Substitutions in an antibody Fv against an ArnR1-like winged helix domain

The target was an ArnR1-like winged helix-turn-helix domain-containing protein from a Candidatus Verstraetearchaeota archaeon, possibly just one domain of it.

Target sequence: MAEESEDVKKAIEYLNEYWSVGILRFFSDLKMMGVSDPKAVLRALVEKGYVELTSSGVVNATDKLPKVKKAKTLADLLGF

Starting Fv, heavy and light variable domains: VH: QVQLKESGPGLVAPSQSLSITCTVSGFSLTDYSVNWVRQPPGKGLEWLGMILYDGSTGYNSALKSRLSISKDNSKSQVFLKMNSLHTDDTARYYCAREQYNSMRYWGQGTTLTVSS VL: DIQMTQSPASLSASVGETVTITCRASGNPNFFLAWYQQKQGKSPQLLVYYMLLLRDGVPSRFSGSGSGTQYSLKINSLQPEDFGSYYCQHSYGSTRTFGGGTKLEIK

Co-folded model of the target and the binder:
């Protein structure tokens, strides 16, 4: 857990929900989550074996991606 | 530590066949594909072919009729065979491990001279 | 097979300059495009993979970009250790193709 940067942890959480995503959308969504350098995050995920990239630019999570569960708050359940 | 090392005959006469061995360590040939690349003196890189982790192969179409790539997974060896050599085949021959659709680890190469 | 046309074939530049090397493909490599550096007497070394990702240990002054049939390697603030030959390489199915190379010389 302390081994990975906060930005990489955000991307792992994202990919736990969105197993497959286009690279441009992935970068845009990571920036909206406060990641300043999405390309460096992608490189880290690839080098750890957590994702693979297709020729067309789809980012696919692998079975090596850590599973992350967040406790849901009442606000989360009600859609706030 | 991933390592690849090429070994071959060094000098071969024209019209004969070449056999070069790539011995690998630090990884399994059942997990990674291996490429063969050559470089004539003073010239650029030319891809020859590859053997995939599953044993299937791909070849440079201009050379395909003369090339054969095989491997022995248990001995950690990849083999390049080229028939009907001529002086234009004089080059340094490399093997390189594929990863992420690129050649991430390279051997130091071995020189082949085809003398007429 | 896909052809890779690399330009320029040779390039002279001074330390501190920014240079760009270009590859054109006869097809569409997309993200299966790599760049290699080769210093004289040495094996090639991977610099960029998936078109835009730097191999670990490659300085951030290197960057890869492109789309469609055109791809570029940019080197900002050229350093003495950057001189050598550069090659692009496309992967398509079970085939690979190198560009013709660019020799980058100091001056």

Numbering is sequential along each chain shown. The site combined a helical surface, including target I23, K39, L42, R43, V46 and E47, with a strand-and-loop segment from target L53 to G57. Light CDR-L1 lay mainly along that segment, while CDR-L2 and heavy CDR-H3 met the helical surface. All structures and outcomes here were computed, and none was measured. Each trial was compared with the parent sequence, the best design up to that point.

Trial 1. Light L53→N was predicted to destabilize the complex severely. This CDR-L2 leucine had packed against target L42 and R43, and the variant could not be placed reliably. Asparagine is shorter and polar, so it was probably a poor partner for a leucine and the aliphatic stem of an arginine.

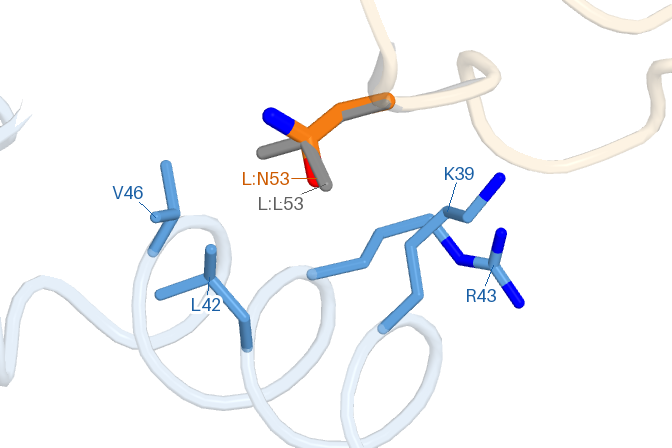
Light L53→N overlaid on the parent pose near target K39, L42, R43 and V46, with the old side chain gray, the new one orange and the target blue. Throughout, dashed lines are the polar contacts of just the one model drawn; only those that persist from model to model count as bonds in the text.

Trial 2. For light Y50→M, the computed call was much worse. The tyrosine, also in CDR-L2, had rested on target V46 and L53, linking the two halves of the site. Methionine gave no dependable pose, suggesting that a flexible chain could not replace the broad, rigid ring.

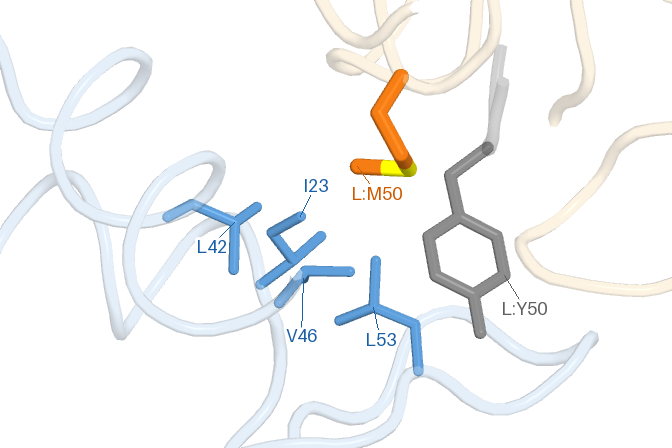
Light Y50→M beside target I23, L42, V46 and L53.

Trial 3. The predicted outcome for light L53→V was a large loss. No convincing complex emerged, even though valine kept the position nonpolar. Shorter and branched close to the backbone, it may have failed to reach target L42 and R43 as leucine had.

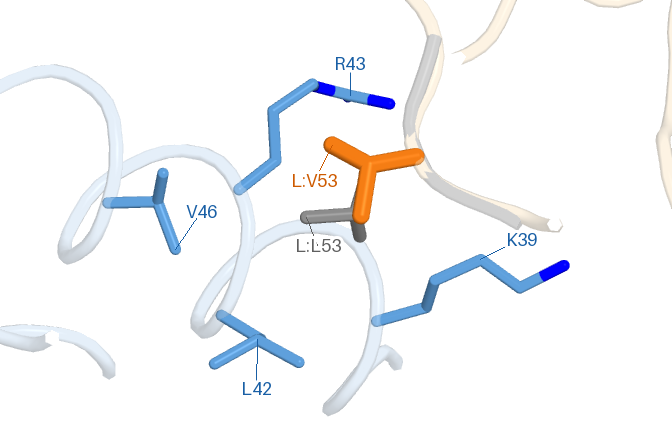
Light L53→V overlaid on the parent pose near target L42 and R43.

Trial 4. For the light Y50→L variant, modelled affinity declined sharply, and its position on the target was uncertain. Like methionine, leucine offered hydrophobic bulk without a ring. Covering target V46 and L53 seemed to require more of tyrosine's shape, though its hydroxyl may also have mattered.

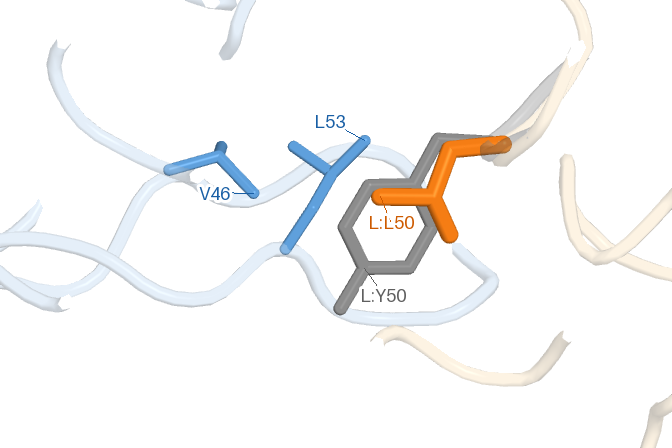
Light Y50→L overlaid on the parent pose near target V46 and L53.

Trial 5. With light F31→Y, predicted binding rose. Both residues at this CDR-L1 position packed against target I23, L53, S55, S56 and G57 and made a backbone-to-backbone hydrogen bond with S55. The added hydroxyl might suit the polar loop, but the unchanged contacts did not explain the gain. Light Y31 entered the parent sequence.

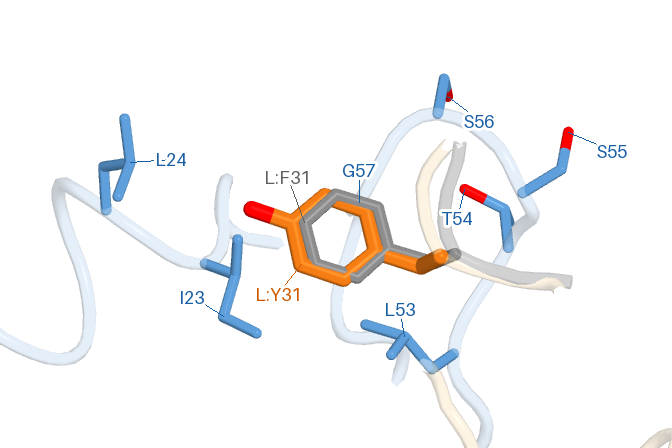
Light F31→Y among target I23, L24 and L53 through G57.

Trial 6. Introducing light L53→I with light D56→F was predicted to weaken binding greatly. In the parent, light L53 packed on target L42 and R43, while light D56 lay against R43 and formed a salt bridge with it. The variant had no reliable pose. Altered branching at one position or the lost charge at the other could have been responsible.

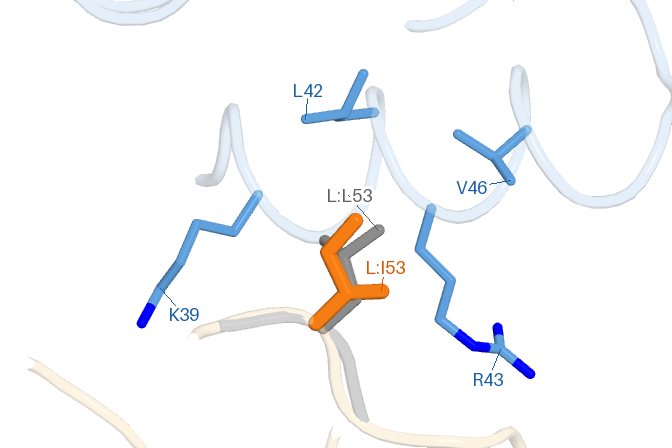
Light L53→I overlaid on the parent pose near target L42 and R43.

Trial 7. Heavy Y100→W destabilized the modelled complex. Tryptophan preserved this CDR-H3 residue's packing on target V46 and E47 but lost its hydrogen bond to the V46 backbone. Target E47 also lost its salt bridge with heavy R104 and its hydrogen bond with light Y49, and lay near the like-charged light D56. The larger ring apparently disturbed the surrounding polar network.

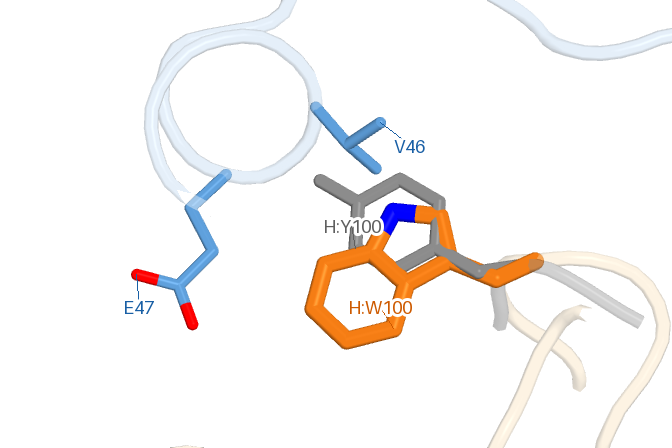
Heavy Y100→W against target V46 and E47.

Trial 8. For light L54→V, the computed call was better. This CDR-L2 residue hydrogen-bonded to target R43 through its own backbone, before and after. The new contact was elsewhere, between light N30 and target S55, so the benefit may have come indirectly from a small shift in how the Fv sat. Light V54 was carried forward.

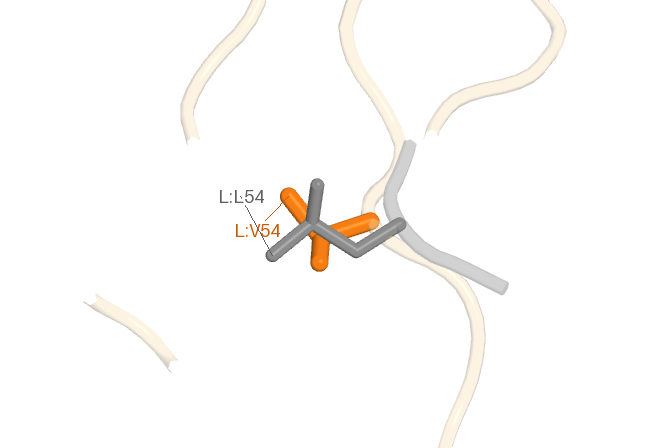
Light L54→V, with no target residue close enough to be drawn.

Trial 9. The predicted outcome for light Y31→I was a loss. Isoleucine kept the backbone hydrogen bond to target S55 and the packing on target L53, S55 and G57, but no longer reached I23 or S56. Target V46 also lost its hydrogen bond from heavy Y100 and its packing with light Y50. The ring's reach probably helped seat the wider interface.

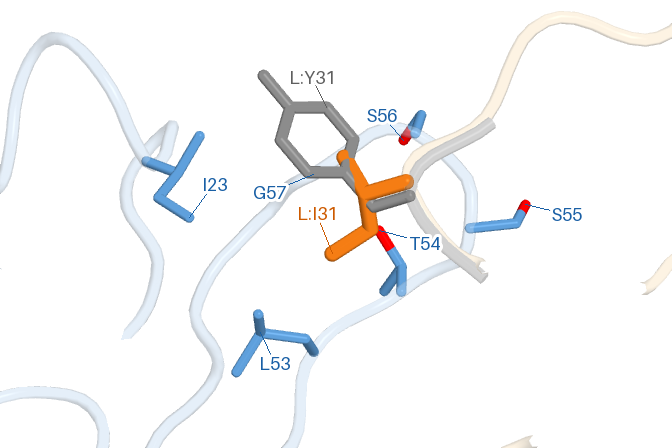
Light Y31→I beside target I23 and L53 through G57.

Trial 10. For the variant combining light Y31→P and light Y49→Q, modelled affinity declined steeply, with no trustworthy pose. Proline lacks both the aromatic ring that had covered the target loop and a backbone NH, which may have served the bond to target S55. Glutamine is shorter than the framework tyrosine that had hydrogen-bonded to target E47. Their effects could not be separated.

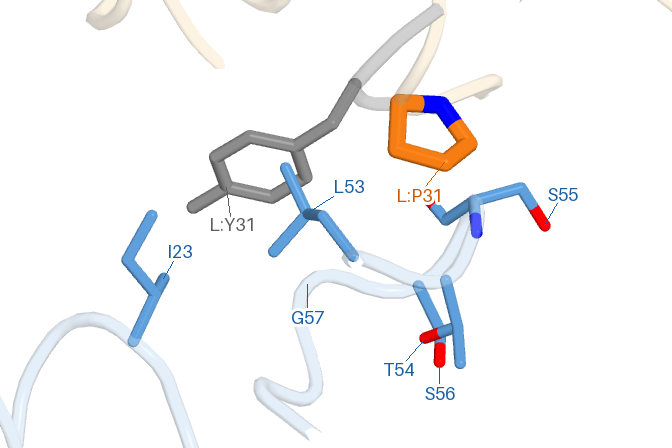
Light Y31→P overlaid on the parent pose near target I23 and L53 through G57.

Trial 11. Given light N30→S, predicted binding rose. The CDR-L1 asparagine had packed on target S55, whereas serine only grazed it, and the salt bridge between light D56 and target R43 disappeared. These losses did not account for the gain, though they suggested neither contact was essential. Light S30 joined the parent sequence.

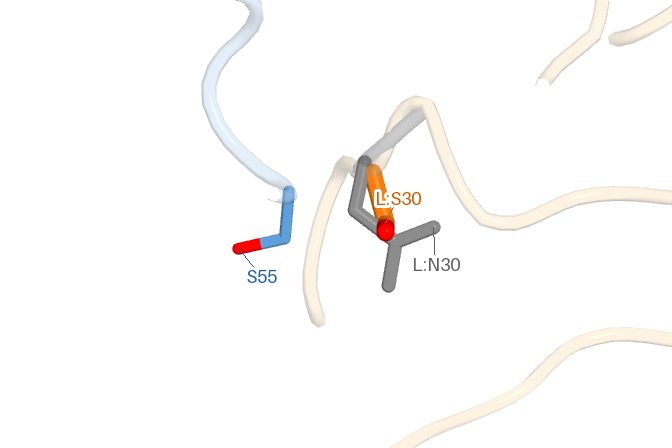
Light N30→S beside target S55.

Trial 12. Introducing light Y49→N with light V54→E was expected to weaken binding substantially. The parent's light Y49 hydrogen-bonded to target E47, and the backbone of light V54 to target R43, but the variant could not be positioned with confidence. Asparagine may have been too short, or glutamate may have unsettled CDR-L2.

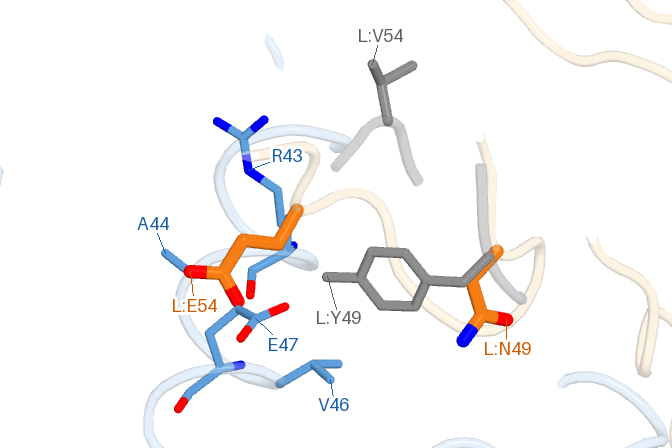
Light Y49→N and V54→E overlaid on the parent pose near target R43, A44, V46 and E47.

Trial 13. Light F32→Y together with light D56→Y stabilized the modelled complex. In CDR-L1, light Y32 kept the phenylalanine's packing on target T54 and S55, extended it to target L53, and gained hydrogen bonds to the backbone of target L53 and S55, plausibly through its hydroxyl. In CDR-L2, light Y56 packed on target R43 and E47, where aspartate had only brushed R43. Either or both could have produced the gain, and both were kept.

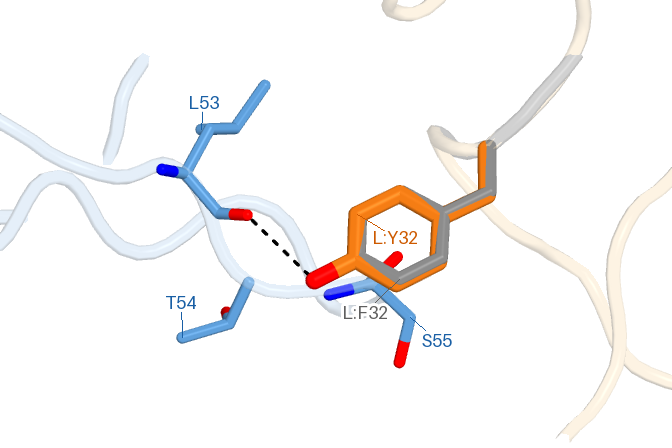
Light F32→Y against target L53, T54 and S55.

Trial 14. For light Y49→G, the computed call was far worse. Glycine removed the side chain that had hydrogen-bonded to target E47, and no credible pose remained. It probably also left a gap beside CDR-L2.

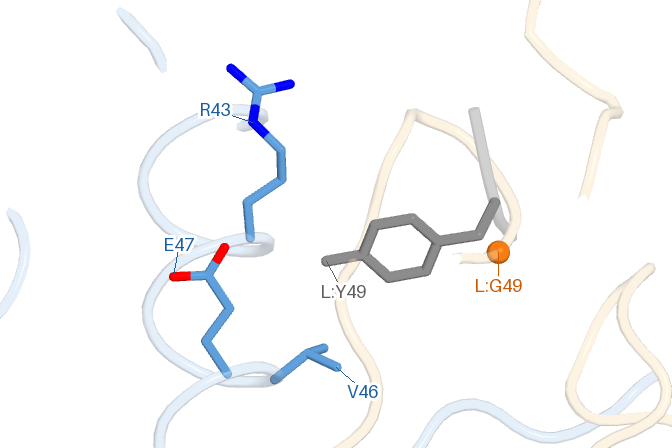
Light Y49→G near target R43, V46 and E47.

Trial 15. The predicted outcome for light Y49→F was a large loss. Phenylalanine could not hydrogen-bond to target E47 and only skimmed R43, V46 and E47. The heavy Y100 bond to the target V46 backbone and the heavy R104 salt bridge with E47 went too. Since only a hydroxyl had been removed, that group appeared to help organize the whole polar cluster.

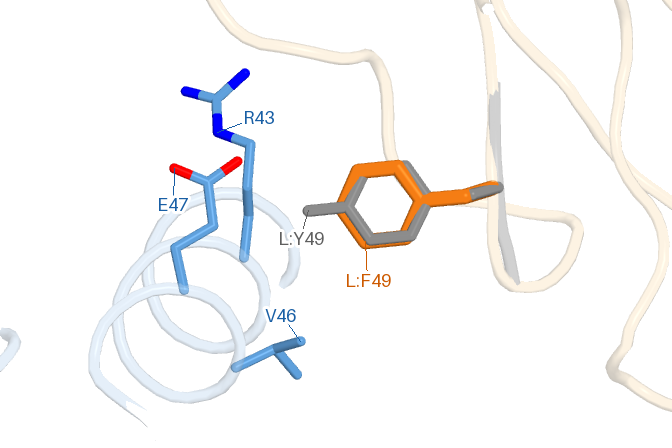
Light Y49→F near target R43, V46 and E47.

Trial 16. For the light Y49→V variant, modelled affinity fell sharply, and the pose was again uncertain. Valine had neither the reach nor the hydrogen-bond donor to engage target E47, consistent with the glycine and phenylalanine results.

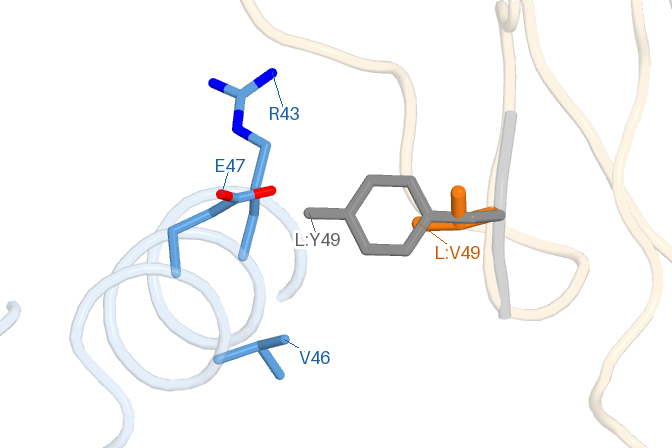
Light Y49→V overlaid on the parent pose near target R43, V46 and E47.

The best design came from trial 13 and carried light N30→S, F31→Y, F32→Y, L54→V and D56→Y, with the heavy chain unchanged. Its interface was modelled with confidence, and it was predicted to bind far better than the start.

Final sequence: VH: QVQLKESGPGLVAPSQSLSITCTVSGFSLTDYSVNWVRQPPGKGLEWLGMILYDGSTGYNSALKSRLSISKDNSKSQVFLKMNSLHTDDTARYYCAREQYNSMRYWGQGTTLTVSS VL: DIQMTQSPASLSASVGETVTITCRASGNPSYYLAWYQQKQGKSPQLLVYYMLLVRYGVPSRFSGSGSGTQYSLKINSLQPEDFGSYYCQHSYGSTRTFGGGTKLEIK

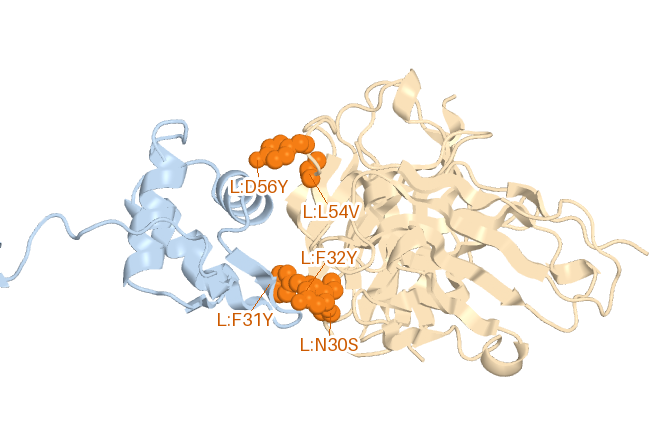
The whole final complex, with the target pale blue, the binder pale orange and the side chains that differ from the start as orange spheres.

Around target V46 and E47, the predictions favored an intact polar cluster: light Y49 and heavy R104 engaging the carboxylate, and heavy Y100 bonding to the V46 backbone. Beside it they favored tyrosine at light 50, across target V46 and L53, and leucine at light 53, against target L42 and R43. Light L52 packed on target F27 and K39 but, like heavy R104, was never varied.

Along the target's strand and loop, the predictions favored tyrosine at light 31, reaching to target I23, and a small serine at light 30. They also preferred valine at light 54, which bound through its backbone, and tyrosines at light 32 and 56, tested only as a pair. They argued against removing the light Y49 hydroxyl, replacing the rings at light 31 or 50 with aliphatic chains, shortening light L53, or enlarging heavy Y100 to tryptophan.